The target is a bacterial Fe-S cluster protein: MDDLYRELIIERYKMPHHRGILEPHDISFEDENPLCGDRIRIDLRVAEDGTITEAAFSGHGCAISQAAADLLIESILGKPIEEVKALGRQDILDLLGFEELGPVRIKCALLPLKVLKAGVYGLRHHDSEILSEES

The starting design is an 80-residue minibinder: HYSEREEREFFEERKEFMENAGFDLEREGYFVAAEVVAYRGRSREKAEQYEEIAYVFAEIFGFSDEDVERMKRRAEELMQ

Here is the predicted structure of the unmutated complex.
Amino acid sequence: MDDLYRELIIERYKMPHHRGILEPHDISFEDENPLCGDRIRIDLRVAEDGTITEAAFSGHGCAISQAAADLLIESILGKPIEEVKALGRQDILDLLGFEELGPVRIKCALLPLKVLKAGVYGLRHHDSEILSEES
Amino acid sequence: HYSEREEREFFEERKEFMENAGFDLEREGYFVAAEVVAYRGRSREKAEQYEEIAYVFAEIFGFSDEDVERMKRRAEELMQ
Repeated sequence: MDDLYRELIIERYKMPHHRGILEPHDISFEDENPLCGDRIRIDLRVAEDGTITEAAFSGHGCAISQAAADLLIESILGKPIEEVKALGRQDILDLLGFEELGPVRIKCALLPLKVLKAGVYGLRHHDSEILSEES
Repeated sequence: HYSEREEREFFEERKEFMENAGFDLEREGYFVAAEVVAYRGRSREKAEQYEEIAYVFAEIFGFSDEDVERMKRRAEELMQ
């Protein structure tokens, strides 16, 4: 509870570093949290060697989902796209500085990761099956 | 562990920051209320804590008790 609206979350919601739309992009995916209608789009540009060279997010959501999107994007810039596949719930909690979140807020926090993974796996698969950590 | 007084102080201290940051306070209130519903099948203690938090949030940010009840009902519908 006492960490939900920490200064980092407020700062990233108020002044995100990576909000926008990339055109052109190599990967673009958007999804929605059905519990509330939070909606996140993530765009990536990926070099031939697999390095993520540009990234942006857009959409609407709660403070946690917006901050998580911004921090997630910042964490993957300049890295191989294959590293995205290894990211999980703990990585998102670490980025946000939370030890735990309730079952609703964890979905807010994970939405950007869900979107990012769906986009990355969409280049490799026809089905949009998304690996997410439940519980 | 927050008492009701501590919960009120927590939000009062952050109210100006959250309003100046342009938070969608109705959406934030909804997420607090939805935690009540989510915890009902998991932890009675946590559900009761979040219900208290939901009503304190409503008080501080200008929502009614009926708004909290509506938000819980909406969460119940969506979590089926």

All structures and binding changes here are computed predictions, and none has been checked by experiment.

Trial 1, E28->Q in the binder's second helix, is predicted to diminish binding sharply. The glutamate lies against target Y5 and C62, hydrogen bonds to Y5 and the backbone of A63, and forms a salt bridge with R105. The variant cannot be placed reliably on the target. Glutamine has nearly the same shape but is neutral, which suggests that the charge matters.

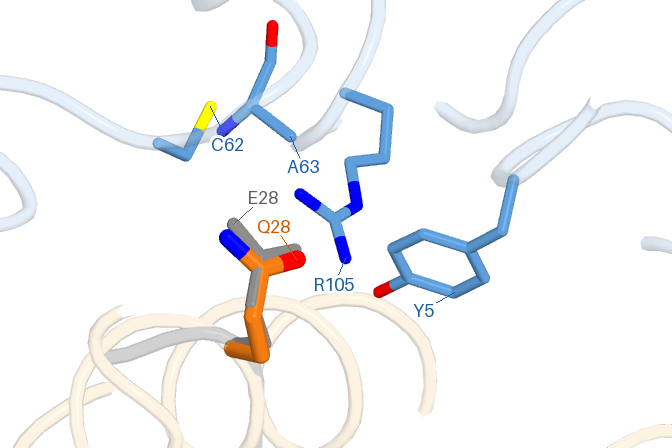
E28->Q overlaid on the earlier pose, with the old side chain gray, the new one orange, and target Y5, C62, A63 and R105 blue. These views use one predicted model apiece and draw its polar contacts as dashes; the discussion ignores those that don't recur across predictions.

In trial 2, E35->M makes the modelled interaction much weaker. Further along the same helix, E35 touches target G102 and V104 and hydrogen bonds to the backbone of V104 and R105. The variant's binding geometry is uncertain, but methionine is a poor partner for backbone NH groups, so those bonds are probably lost.

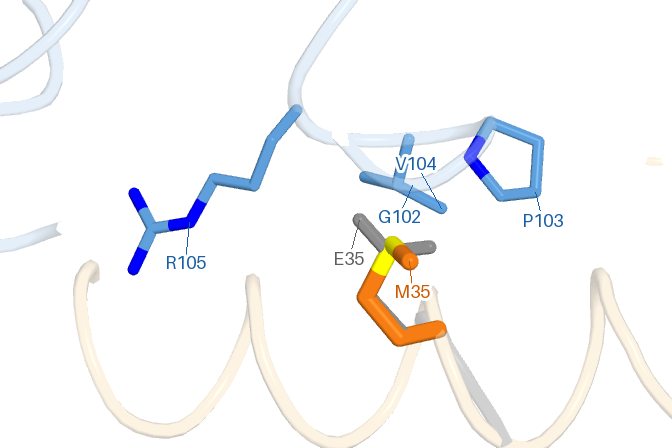
E35->M overlaid on the earlier pose, beside target G102, P103, V104 and R105.

Trial 3 tests E28->Y, and predicted affinity is far lower. No dependable model of the complex emerges. Tyrosine can form hydrogen bonds, but it cannot replace the salt bridge to target R105, and its ring may crowd the space beside Y5 and C62.

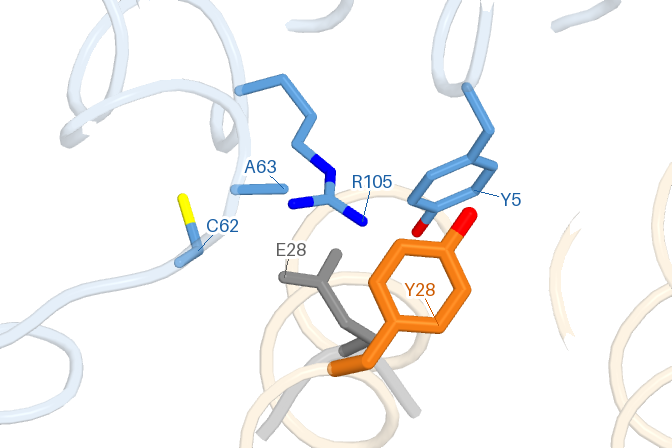
E28->Y overlaid on the earlier pose, among target Y5, C62, A63 and R105.

Trial 4, R27->I in the second helix, underperforms in silico. The arginine rests against target G61 and C62, hydrogen bonds to the C36 backbone and pairs with the negative charge of D38. The new contacts are unresolved, though a short, nonpolar isoleucine could supply neither polar interaction, which likely explains the loss.

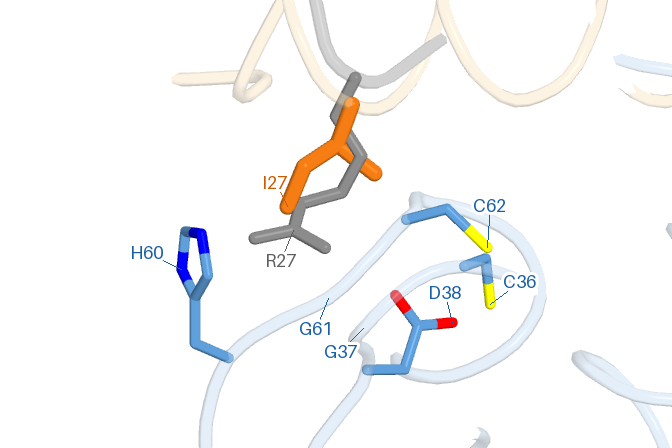
R27->I near target C36, D38, G61 and C62.

The substitution in trial 5, A21->E, is computed to be unfavorable. This alanine in the binder's first helix touches target K14. A glutamate might seem a natural partner for that lysine, but the variant gives no trustworthy structure in which to look for a salt bridge. The contacts leave the result unexplained.

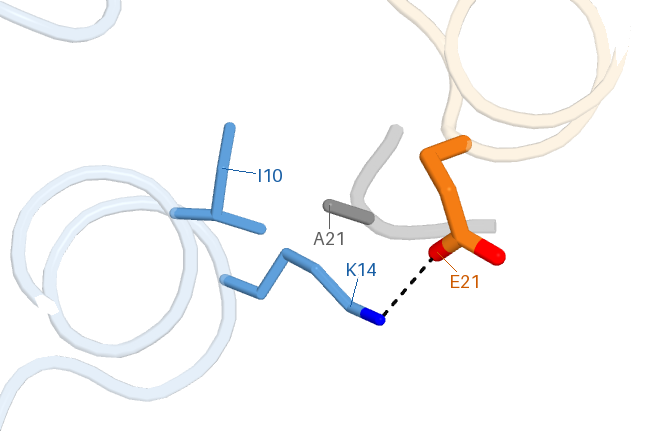
A21->E beside target I10 and K14.

Trial 6, M79->Y in the fourth helix, leaves predicted affinity about the same. Methionine contacts target L35, while tyrosine reaches both L35 and V104. Elsewhere, binder E7 gains a contact with target M1. The extra contacts bring no clear benefit, and the starting sequence remains the working design.

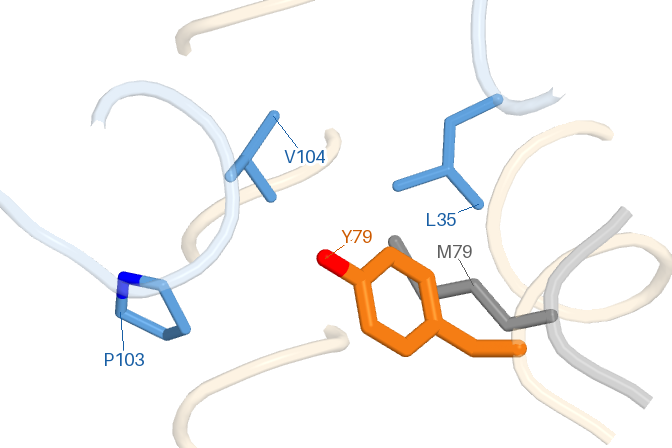
M79->Y with target L35, P103 and V104.

With E35->D in trial 7, the modelled interaction gets weaker. Aspartate keeps the charge but is one methylene shorter. In this version of the binder it may have trouble reaching the backbone of target V104 and R105, although the variant's placement is too uncertain to show that.

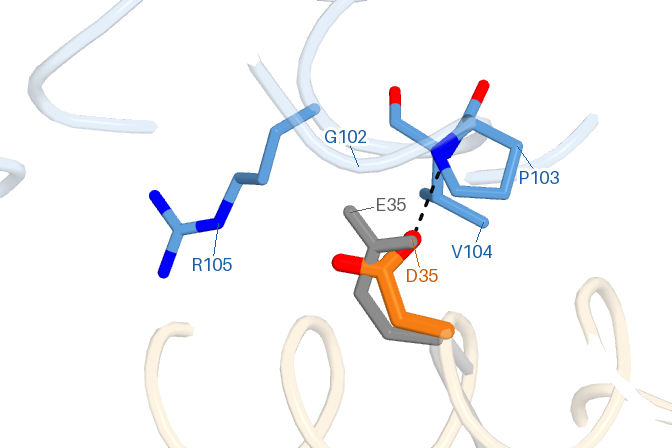
E35->D next to target G102, P103, V104 and R105.

Trial 8 makes Y30->I in the second helix and is predicted to diminish binding. The tyrosine leans on target C36 and hydrogen bonds to the backbone of L35. Isoleucine has neither its reach nor its hydroxyl, so a looser hold on this target loop is plausible, though there is no reliable structure to confirm it.

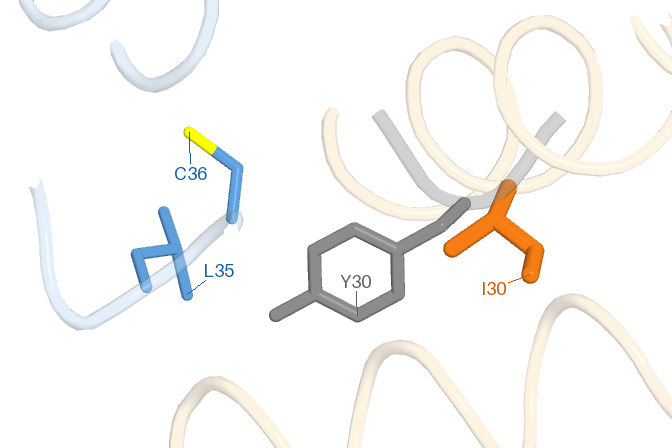
Y30->I beside target L35 and C36.

Trial 9 makes F31->L in the second helix and is predicted to boost binding greatly. Phenylalanine contacts target C36, D38, C62, V104, R105 and C108. Leucine stays against the three cysteines and R105 but gives up D38 and V104, while binder Y50 gains a contact with target M1. A smaller, nonaromatic side chain may fit more comfortably among the cysteines, so touching more residues need not mean fitting better. L31 enters the working design.

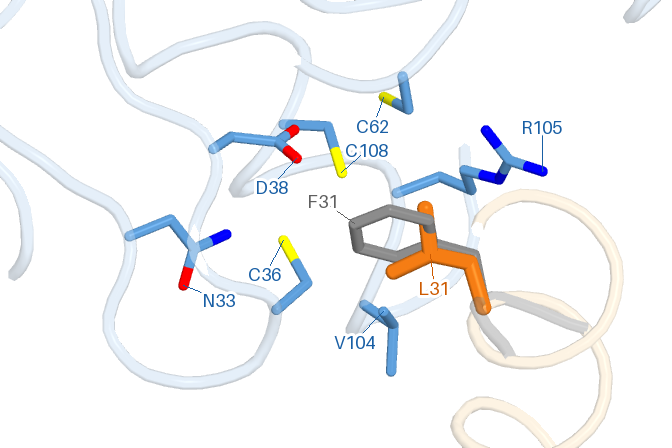
F31->L among target C36, D38, C62, V104, R105 and C108.

In trial 10, M79->L is computed to be roughly neutral. Either side chain meets target L35, as one might expect of two similarly sized hydrophobic residues. Binder F17 gains contact with target I10, and binder Y50 loses target M1. The working design keeps M79.

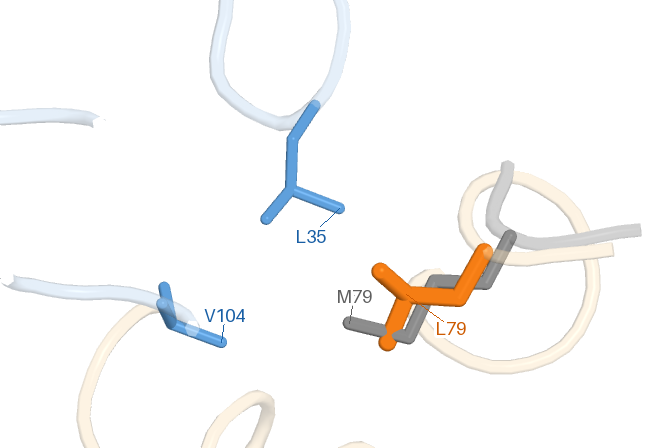
M79->L near target L35 and V104.

Trial 11, E28->F, underperforms by a wide margin in silico. The variant has no well-defined position on the target. A phenyl ring cannot reproduce the glutamate's bonds to target Y5, A63 and R105. Together with the glutamine and tyrosine results, this points to a need for the carboxylate.

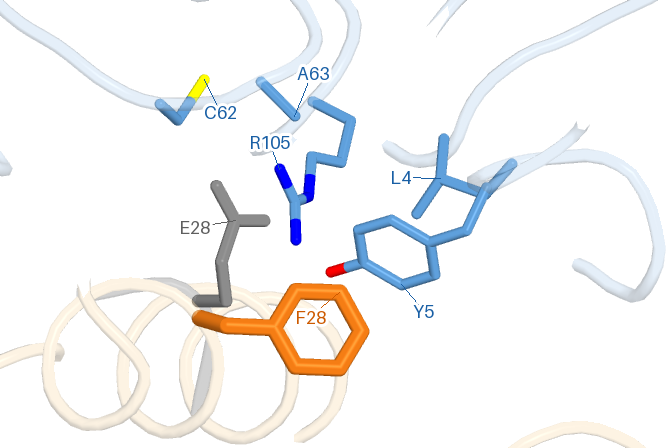
E28->F overlaid on the earlier pose, with target Y5, C62, A63 and R105.

After L31->V in trial 12, predicted affinity is essentially unchanged. Valine retains target R105 and picks up V104 but no longer reaches the cysteines, and binder Y50 parts from target M1. Since both aliphatic residues do about equally well, the gain in trial 9 may owe more to removing the ring than to any particular leucine contact. L31 stays.

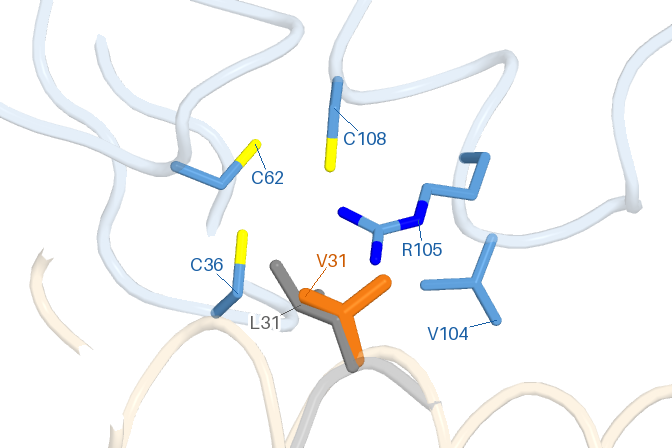
L31->V among target C36, C62, V104, R105 and C108.

Trial 13 introduces F17->K in the first helix, and the modelled interaction gets stronger. The phenylalanine only grazes target I10, whereas lysine forms a salt bridge with target E7. The contact between binder Y50 and target M1 disappears. The likely benefit is that an underused hydrophobic ring gives way to a charge that complements the target helix. K17 joins L31 in the working design.

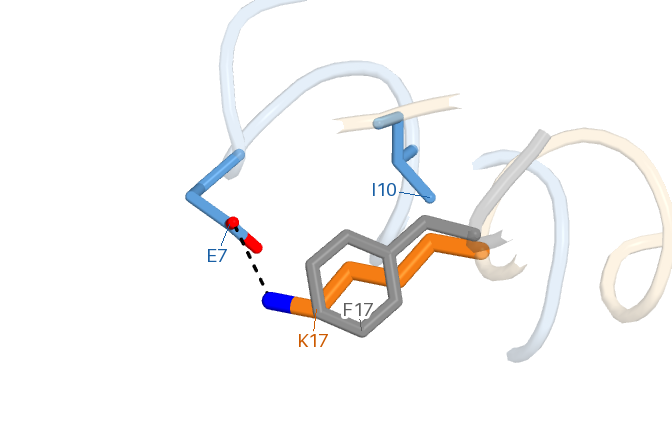
F17->K beside target E7 and I10.

Trial 14, F23->W, lowers predicted affinity. From the loop between the binder's first two helices, F23 nestles among target Y5, I10, Y13 and A63. Tryptophan keeps the last three but trades Y5 for I9, and binder E28 also loses its hydrogen bond and packing with Y5. The larger ring appears to disturb a neighboring interaction as well as its own.

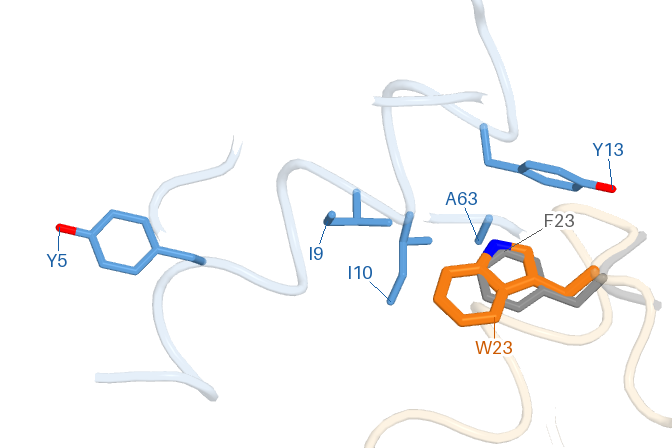
F23->W among target Y5, I9, I10, Y13 and A63.

In trial 15, L78->W in the fourth helix performs on a par with the working design in silico. Tryptophan keeps the leucine's contact with target L35 and adds P34, while binder Y30 also comes to rest against L35. As at position 79, covering more of the target here seems to earn little, and the substitution is not kept.

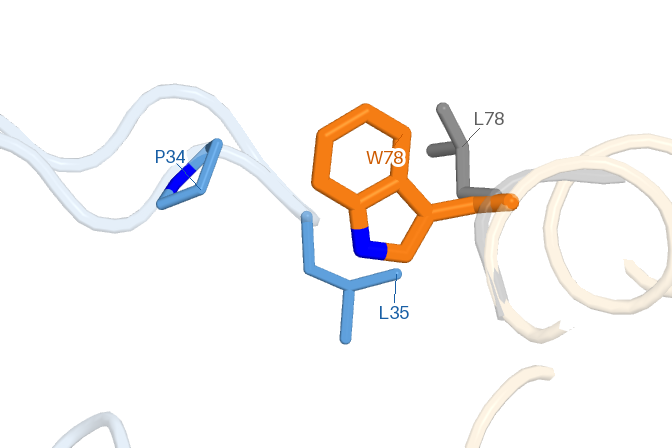
L78->W next to target P34 and L35.

Trial 16, R27->K, has little effect on predicted binding. Lysine preserves the salt bridge to target D38, the hydrogen bond to the C36 backbone and the contacts with G61 and C62. Set against the isoleucine result, this suggests that a long, positively charged side chain is what counts. The working design retains R27.

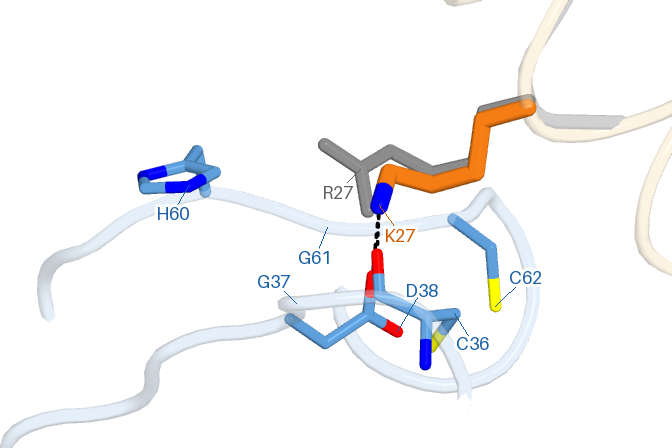
R27->K near target C36, D38, G61 and C62.

Trial 17 repeats E35->D, now alongside L31 and K17, and the modelled interaction is about as strong as without it. Aspartate maintains the contacts with target G102 and V104 and the hydrogen bonds to the V104 and R105 backbone, and binder M79 gains a contact with V104. The contrast with trial 7 suggests that tolerance for the shorter acid depends on the rest of the binder, though neither intervening substitution can be singled out. E35 remains.

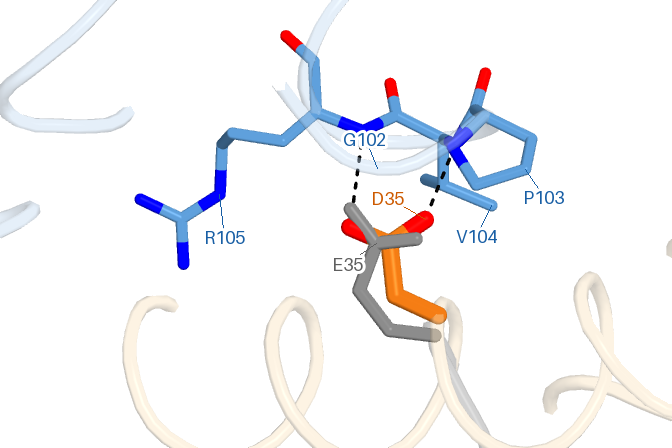
E35->D with target G102, P103, V104 and R105.

Trial 18, K17->Y, is computed to be unfavorable. Tyrosine lies against target I10 but gives up the salt bridge to E7. Both aromatic residues seen here trail lysine, which supports the inference that charge pairing is worth more at this position than a hydrophobic contact. K17 is retained.

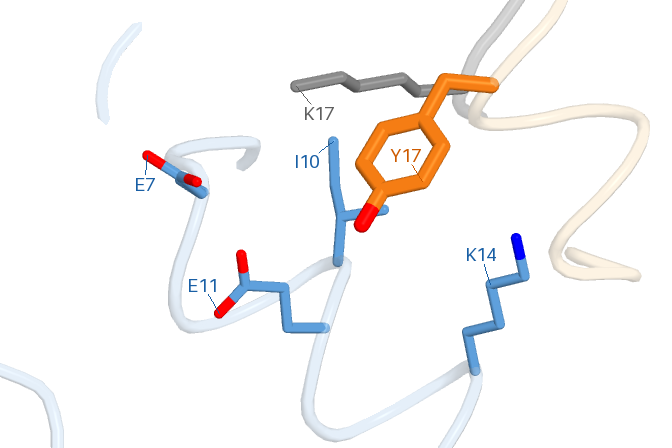
K17->Y beside target E7, I10, E11 and K14.

The best design overall carries F31->L and F17->K, and its predicted affinity is far higher than that of the start: HYSEREEREFFEERKEKMENAGFDLEREGYLVAAEVVAYRGRSREKAEQYEEIAYVFAEIFGFSDEDVERMKRRAEELMQ

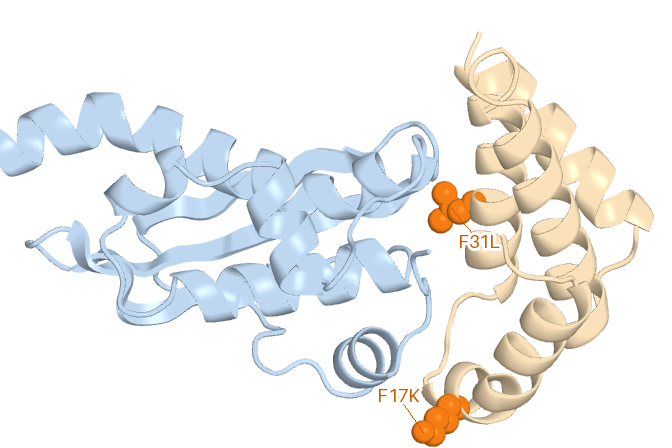
The final complex, with the target pale blue, the binder pale orange, and the substituted side chains K17 and L31 as orange spheres.

The predictions favor a binder whose second helix holds the target through well-matched polar groups. They call for glutamate at binder position 28, facing target Y5, A63 and R105, and for an acid at 35 against the backbone of target V104 and R105, where glutamate is more dependable than aspartate. Position 27 suits arginine or lysine opposite target D38, and position 30 favors tyrosine along target L35 and C36. At 31, near the target's cysteines, a modest aliphatic residue such as leucine or valine is preferred.

Outside that helix, the models favor lysine at binder position 17 to pair with target E7, and phenylalanine at 23 among target Y5, I10, Y13 and A63. They argue against uncharged replacements at 27, 28 and 35, isoleucine at 30, aromatic rings at 17 and 31, glutamate at 21 and tryptophan at 23. Positions 78 and 79 accept the hydrophobic alternatives tried beside target L35, but larger side chains there bring no predicted gain.